Scientist: A lone tryptophan stands out at this site, on a strand of beta-L-arabinobiosidase (HypBA2) from Bifidobacterium longum subsp. longum. The binder is an antibody Fv, and numbering runs sequentially along each chain, with no antibody scheme.

The target sequence is: TNVDSASKSTTNVAKDADVTGTTYAEKDTNYPAKNAVDGKTVMESFWGTKGSENKTDTLNIKFKDGKQKIDDIRLYFYQSSSSQTISGYAEPANYKLEYQKDDGTWAPIADQVRTPNYAGANYNRIQFTPVETTTIRVTFTPQAGMAVGVKEIEAYNT

The starting design is: VH: QVQLVQSGAEVKKPGASVKVSCKAFGYTFIDYYLHWVRQAPGQGLEWVGWINPNQGDTIYAQKFQGRVTMTRDTSISTAYMELSRLRSDDTAVYYCARDKSFEPWYFDYWGQGTMVTVSS VL: DIQMTQSPSSVSASVGDRVTIACRASQSILDYLNWYQQRPGKAPQLLIYLASRLQSGVPSRFSGSGSGTDFTLTINSLQPEDFATYYCQQDYDYRWTFGGGTKLEIK

Predicted complex (target, then binder):
Amino acid sequence: TNVDSASKSTTNVAKDADVTGTTYAEKDTNYPAKNAVDGKTVMESFWGTKGSENKTDTLNIKFKDGKQKIDDIRLYFYQSSSSQTISGYAEPANYKLEYQKDDGTWAPIADQVRTPNYAGANYNRIQFTPVETTTIRVTFTPQAGMAVGVKEIEAYNT
Amino acid sequence: QVQLVQSGAEVKKPGASVKVSCKAFGYTFIDYYLHWVRQAPGQGLEWVGWINPNQGDTIYAQKFQGRVTMTRDTSISTAYMELSRLRSDDTAVYYCARDKSFEPWYFDYWGQGTMVTVSS
Amino acid sequence: DIQMTQSPSSVSASVGDRVTIACRASQSILDYLNWYQQRPGKAPQLLIYLASRLQSGVPSRFSGSGSGTDFTLTINSLQPEDFATYYCQQDYDYRWTFGGGTKLEIK
Repeated sequence: TNVDSASKSTTNVAKDADVTGTTYAEKDTNYPAKNAVDGKTVMESFWGTKGSENKTDTLNIKFKDGKQKIDDIRLYFYQSSSSQTISGYAEPANYKLEYQKDDGTWAPIADQVRTPNYAGANYNRIQFTPVETTTIRVTFTPQAGMAVGVKEIEAYNT
Repeated sequence: QVQLVQSGAEVKKPGASVKVSCKAFGYTFIDYYLHWVRQAPGQGLEWVGWINPNQGDTIYAQKFQGRVTMTRDTSISTAYMELSRLRSDDTAVYYCARDKSFEPWYFDYWGQGTMVTVSS
Repeated sequence: DIQMTQSPSSVSASVGDRVTIACRASQSILDYLNWYQQRPGKAPQLLIYLASRLQSGVPSRFSGSGSGTDFTLTINSLQPEDFATYYCQQDYDYRWTFGGGTKLEIK
């Protein structure tokens, strides 16, 4: 008999999150921050930083249902190809994951296991010791000359 | 067993260039950023810059901008740092160091160091 | 650049002593602070990452604390192998700066 709990959640608590506080608020783009939390990982639904003058940009994710326990974040990047009409996007050179503590200050998500270790072109899974938080943020350092497109960020308690 | 093995000591005259190598063993070379840090005799540590071996992107400390070039050869898992227009205050041990695998924020493994002596 | 100030620059202590080393950042770096030990003639080695987390294989007599701008490294019950130079280092802004170092000497 399987004595392991079947209580692991399949609920993406980042879906439909409040993305207010995201650093790139350019209003004339078809790629607003809400696209990163709409539950779609297809190419046309992504948050895009093309046109940003910031050296880095931060996606802010406040969970709609308040404080959640999470231990698993999944990131899906958009990258341009020669066969696509949307140009200038590649996975970031680096990304940084943080959570908001109860006192409103930020802390790094510690002891991450990333799959892959570098920023993968499409799918990235980040597992860590569980944290309880209302809000996470991810800060992206783009590759030189490129913008970052985030198709989706998901958060789970697995 | 992760290991970074650097090239041997160099003696150079002012105005010359030096190229130090750092060969990686025991891990997938392109998965980790590499940093260069130097230490003048009797002095503290000074960050020189880093390279992303996967993409080839570099960032240099402002002090070295224009004099340092960092490259890599992924086929032999080797990173290089070249410092030009050497002067006596460039005399130092030069270390390569790997960022930790799941975060690019701190150095978990270091090379043995390469002494570069600049003297007339 | 974020400036990292270590104090003291040197400290004399005896085996068995408790030693505390301070590191201050010129602006908040949250918990992005690392500590390294460098024994004479050797490359530095990571002791503590993210302000307070011990690297694998580091004895429990080492501890780190602090957040924001003020950080400490504490060594409880000093051992002969602990006489070395200690460096703090920030990696908050992708420009890695080190403190000036603290040399721990036998009294």

Where does it sit?

Colleague: All the structures and binding outcomes here are computed, not measured. Light-chain Leu30 rests against that tryptophan, target Trp106, and light-chain Tyr32 lies across target Lys96, Glu98 and Pro108. Heavy-chain Phe102 covers target Gln112 through Arg114, while heavy-chain Tyr33 hydrogen-bonds to the backbone of target Ala93.

Scientist: Does heavy-chain S101N make the binder stick better?

Colleague: No, it makes predicted binding far worse. Ser101, in CDR-H3, only grazes target Asn117, and with asparagine the antibody has no reliable placement. The loop may lack room for a larger side chain, so serine stays.

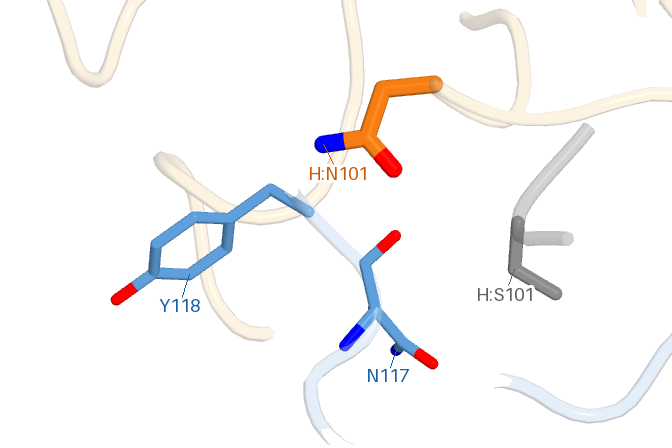
Heavy-chain S101N is shown with the old side chain in gray, the new one in orange, and target Asn117 and Tyr118 in blue. The close-ups each come from a single predicted structure, whose polar contacts are dashed; the text counts only contacts that most of the models share.

Scientist: Does the heavy-chain S101A variant bind more tightly than the start?

Colleague: No, modelled binding is weaker, though the drop is smaller than with asparagine. Serine's faint contact with target Asn117 again gives way to an uncertain pose. Alanine is no larger than serine, so bulk cannot be the whole explanation. We keep the starting design.

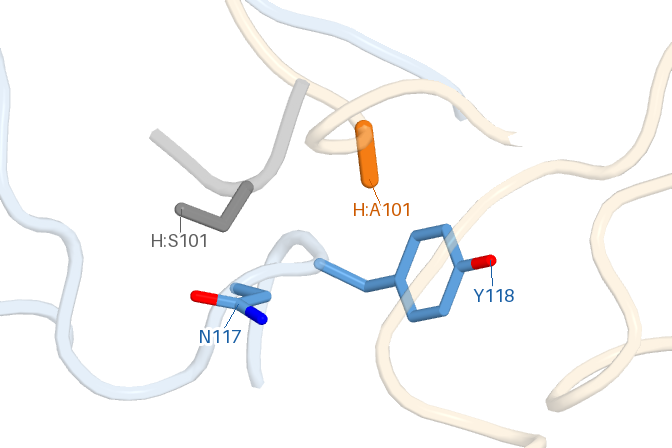
Heavy-chain S101A appears with target Asn117 and Tyr118, the old binder overlaid on the new pose.

Scientist: Is it fair to say light-chain L30I outperforms the start?

Colleague: No, the two are predicted to be on par. Both side chains pack against target Trp106 from CDR-L1, suggesting that either hydrophobic shape suits the ring. Elsewhere, gains such as a hydrogen bond from heavy-chain Asn52 to the target Ala93 backbone come with losses, including the one between light-chain Tyr49 and target Asp111. Leucine stays.

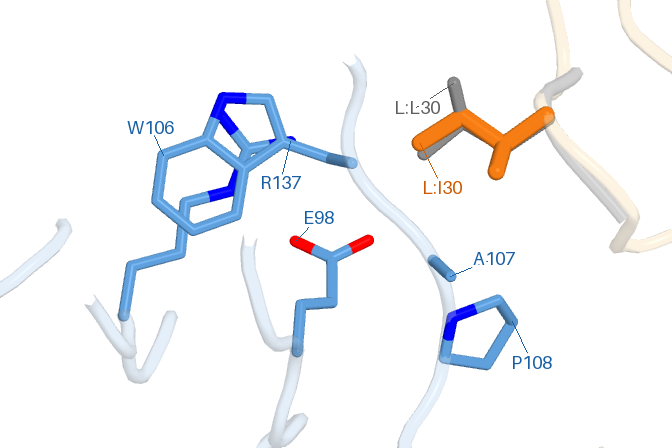
Light-chain L30I is shown with target Glu98, Trp106, Pro108 and Arg137.

Scientist: Does heavy-chain S101G help the binder hold on?

Colleague: Yes, it improves predicted binding and gives the best design so far. Glycine merely brushes target Asn94, where serine brushed Asn117. Nearby, however, heavy-chain Glu103 gains a salt bridge to target Arg114, a hydrogen bond to the target Leu97 backbone and packing against target Gln112. Since alanine and asparagine both do worse than serine, I infer that glycine's backbone freedom lets the loop bring that glutamate into place.

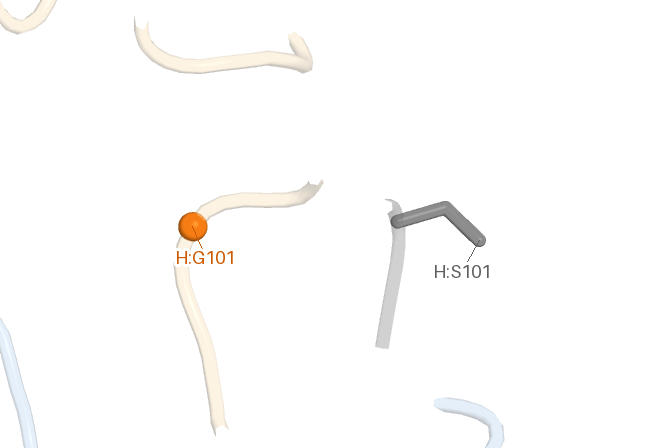
Heavy-chain S101G is shown in an overlay, with no target residue near enough to draw.

Scientist: With that glycine in place, does light-chain L30Q bind more tightly?

Colleague: No, binding is expected to be far weaker. Leucine lies against target Trp106, whereas the glutamine variant finds no dependable pose. With isoleucine tolerated, the likely lesson is that the tryptophan needs a nonpolar partner. We keep leucine.

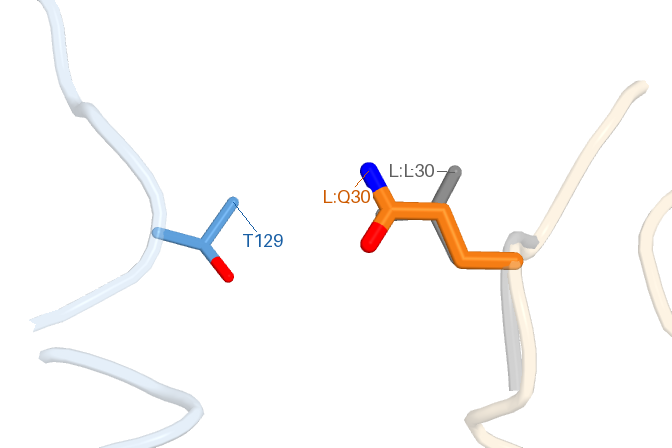
Light-chain L30Q appears in an overlay with target Thr129.

Scientist: Does heavy-chain K100E outperform the best design so far?

Colleague: No, it underperforms badly in the predictions and is dropped. Lys100 in CDR-H3 only skims target Asn117, and the glutamate variant cannot be placed with confidence. So slight a contact doesn't explain the loss, though reversing a charge near heavy-chain Glu103 might disturb the loop.

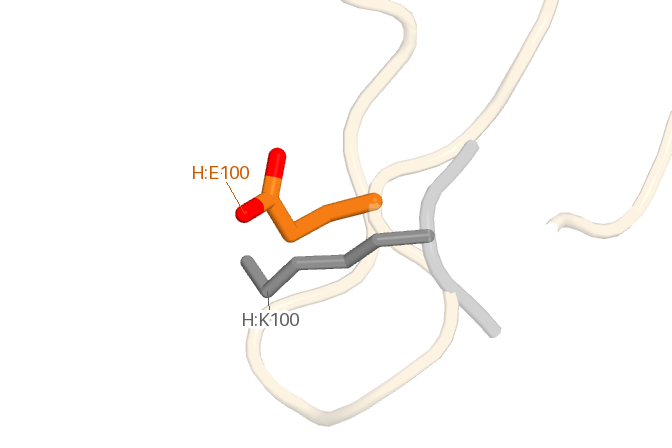
Heavy-chain K100E is shown in an overlay, with no target residue near enough to draw.

Scientist: Does light-chain R95P make the binder stick better?

Colleague: Yes, computed binding improves greatly, and the mutation is carried forward. Arg95 in CDR-L3 has no lasting target contact, and proline only just reaches target Lys55. The gains appear across the antibody: heavy-chain Tyr33, Trp50 and Asp57 now pack against target Tyr118, Asn94 and Gln143, respectively. Proline restricts the backbone, so it may hold CDR-L3 in a shape that helps the neighbouring heavy chain settle.

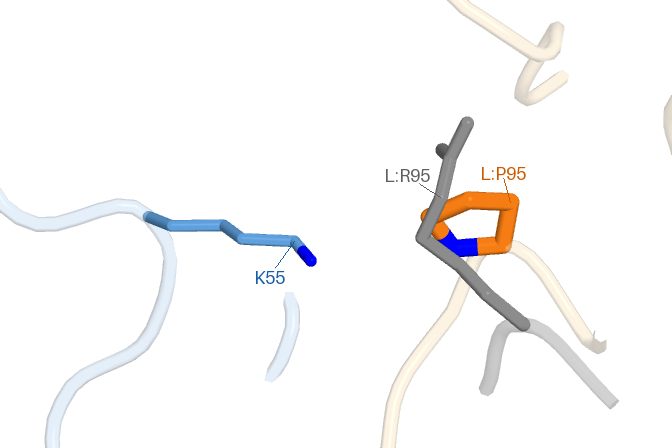
Light-chain R95P is shown beside target Lys55.

Scientist: This round pairs heavy-chain Q55Y with heavy-chain G101S. Is binding tighter?

Colleague: No, it is predicted to be weaker. In CDR-H2, Gln55 hydrogen-bonds to target Glu91. Tyrosine instead packs against target Glu91 and Tyr118 and bonds to the target Ala121 backbone. The restored serine presses on target Asn117, which glycine only grazed, while heavy-chain Ile59 and Phe102 lose their packing on target Ala93 and Gln112. The earlier comparison makes serine a suspect, but tyrosine's own effect isn't isolated. Neither mutation is kept.

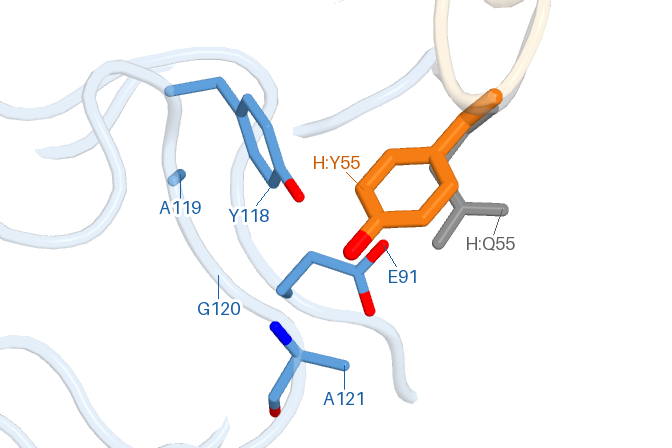
Heavy-chain Q55Y appears with target Glu91 and Tyr118 through Ala121.

Scientist: Do heavy-chain Q55H and light-chain Y32E together outperform the best design so far?

Colleague: No, the modelled pair falls far short and is set aside. Heavy-chain Gln55 bonds to target Glu91, while light-chain Tyr32, in CDR-L1, covers target Lys96, Glu98 and Pro108 and hydrogen-bonds to Glu98. The double variant has no trustworthy pose. A glutamate facing target Glu98 could be repelled, but either mutation may contribute.

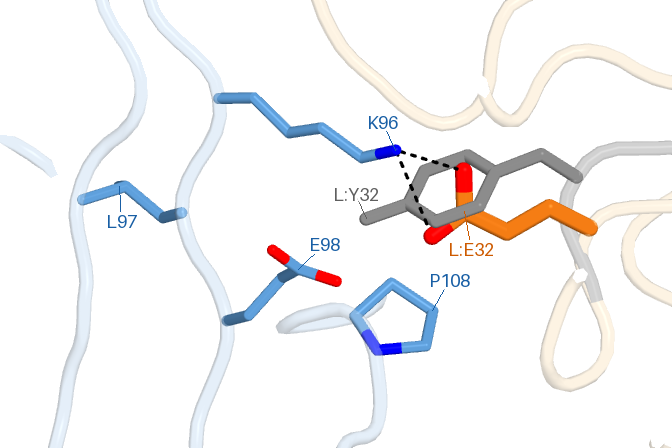
Light-chain Y32E is shown with target Lys96, Leu97, Glu98 and Pro108.

Scientist: Does light-chain Y32K, on its own, improve the grip?

Colleague: No, it makes predicted binding far worse, and no clear arrangement replaces tyrosine's packing and hydrogen bond. Lysine could in principle pair with target Glu98, but target Lys96 is close too. This mixed patch seems to suit a neutral ring with a hydroxyl, so tyrosine stays.

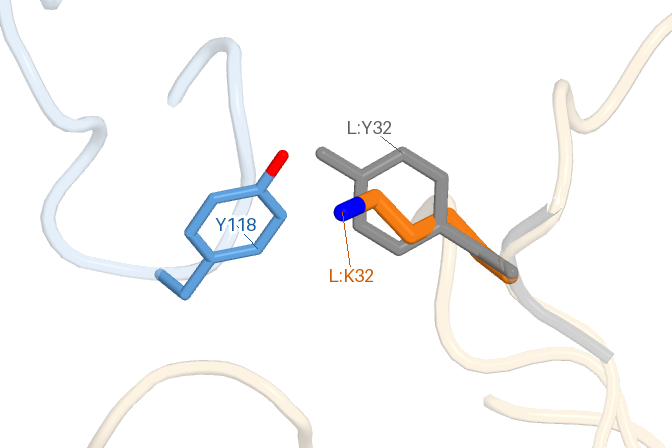
Light-chain Y32K appears in an overlay with target Tyr118.

Scientist: Does the variant with heavy-chain W50R and Q55R bind more tightly?

Colleague: Yes, slightly more tightly by prediction, making it the best design so far. Both mutations are in CDR-H2. Position 50 trades packing on target Asn94 for a hydrogen bond to the target Ala93 backbone. Arg55 replaces glutamine's hydrogen bond to target Glu91 with a salt bridge, packs against target Glu91 and Gln143, and bonds to the target Ala119 backbone. Heavy-chain Asn54 also gains a bond to target Tyr118, though heavy-chain Ile59 leaves target Ala93. Charge pairing plausibly helps, but the small gain belongs to the two mutations together.

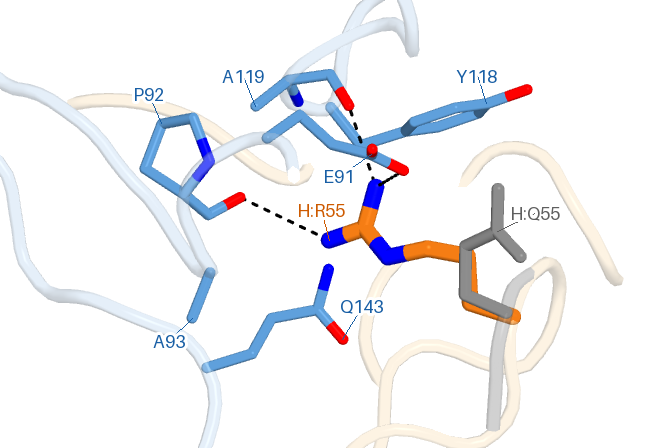
Heavy-chain Q55R is shown with target Glu91, Ala93, Tyr118, Ala119 and Gln143.

Scientist: Would you say heavy-chain E103K outperforms that design?

Colleague: No, it is computed to underperform by a wide margin. From CDR-H3, Glu103 forms a salt bridge with target Arg114, hydrogen-bonds to target Gln112 and the Leu97 backbone, and packs against target Lys96 and Gln112. Lysine leaves the pose unresolved, probably because it puts a positive charge between two others. Glutamate stays.

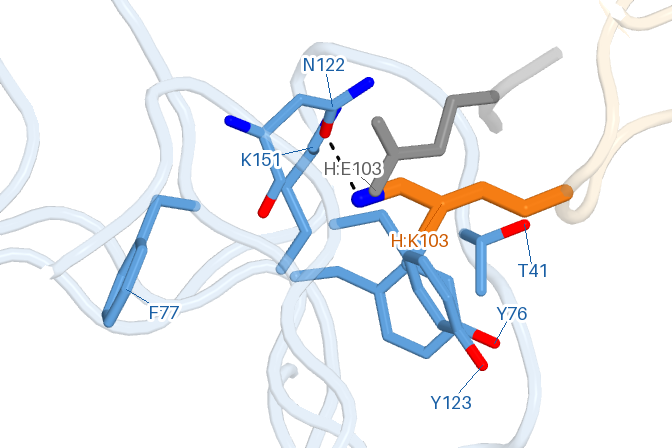
Heavy-chain E103K appears in an overlay with target Thr41, Tyr76, Phe77, Asn122, Tyr123 and Lys151.

Scientist: Does light-chain Y92Q make the binder stick better?

Colleague: No, expected binding gets worse, so tyrosine remains. This CDR-L3 position keeps its backbone hydrogen bond to target Lys96, and glutamine even adds another to that residue. However, heavy-chain Glu103 loses packing on target Gln112, as does light-chain Asp31 on target Pro108. The ring may support the surrounding loops in a way that an extra hydrogen bond cannot replace.

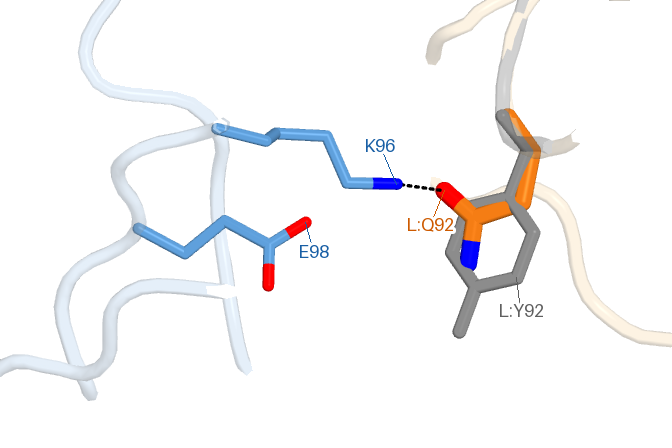
Light-chain Y92Q is shown with target Lys96 and Glu98.

Scientist: Does heavy-chain W105T bind more tightly than the best design so far?

Colleague: No, modelled binding is weaker, and we keep tryptophan. Trp105 in CDR-H3 lies against target Asn94 and Lys96, while threonine makes no consistent contact. Heavy-chain Lys100 and Phe102 also lose contacts with target Asn117, and heavy-chain Glu103 loses its bond to the target Leu97 backbone. New contacts, including one from that glutamate to target Asn94, don't compensate. The large ring probably both covers the target and braces the loop.

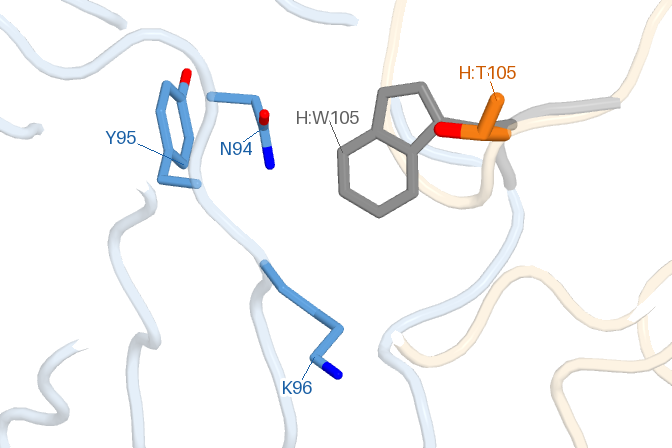
Heavy-chain W105T appears with target Asn94, Tyr95 and Lys96.

Scientist: Which design comes out best overall?

Colleague: The one carrying heavy-chain W50R, Q55R and S101G with light-chain R95P. It is predicted to bind far better than the start, and its modelled interface is confident.

Its sequence is: VH: QVQLVQSGAEVKKPGASVKVSCKAFGYTFIDYYLHWVRQAPGQGLEWVGRINPNRGDTIYAQKFQGRVTMTRDTSISTAYMELSRLRSDDTAVYYCARDKGFEPWYFDYWGQGTMVTVSS VL: DIQMTQSPSSVSASVGDRVTIACRASQSILDYLNWYQQRPGKAPQLLIYLASRLQSGVPSRFSGSGSGTDFTLTINSLQPEDFATYYCQQDYDYPWTFGGGTKLEIK

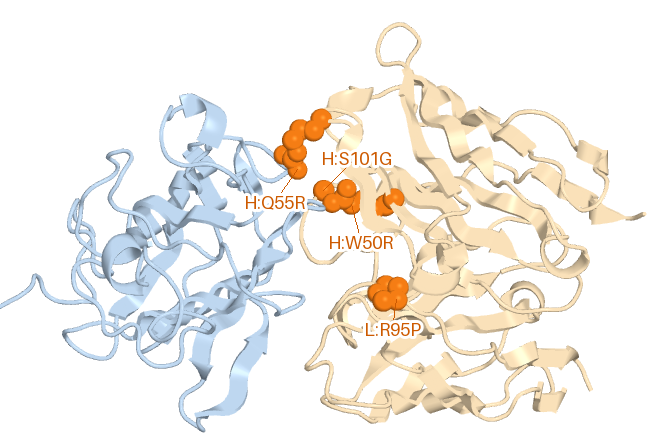
The whole final complex shows the target in pale blue and the binder in pale orange, with side chains that differ from the start as orange spheres.

Scientist: So what does this target want from a binder?

Colleague: The predictions favor a hydrophobic side chain at light-chain 30 against target Trp106, tyrosine at light-chain 32 over target Lys96, Glu98 and Pro108, and tryptophan at heavy-chain 105 against target Asn94 and Lys96. They favor glutamate at heavy-chain 103 facing target Arg114 and, more modestly and as a pair, arginines at heavy-chain 50 and 55 reaching target Ala93 and Glu91.

Loop shape appears to matter too, since glycine at heavy-chain 101 and proline at light-chain 95 improve predicted binding while hardly touching the target. The predictions argue against a polar partner for target Trp106, a side chain at heavy-chain 101, charge reversals at heavy-chain 100 or 103, and giving up the rings at light-chain 32, light-chain 92 or heavy-chain 105.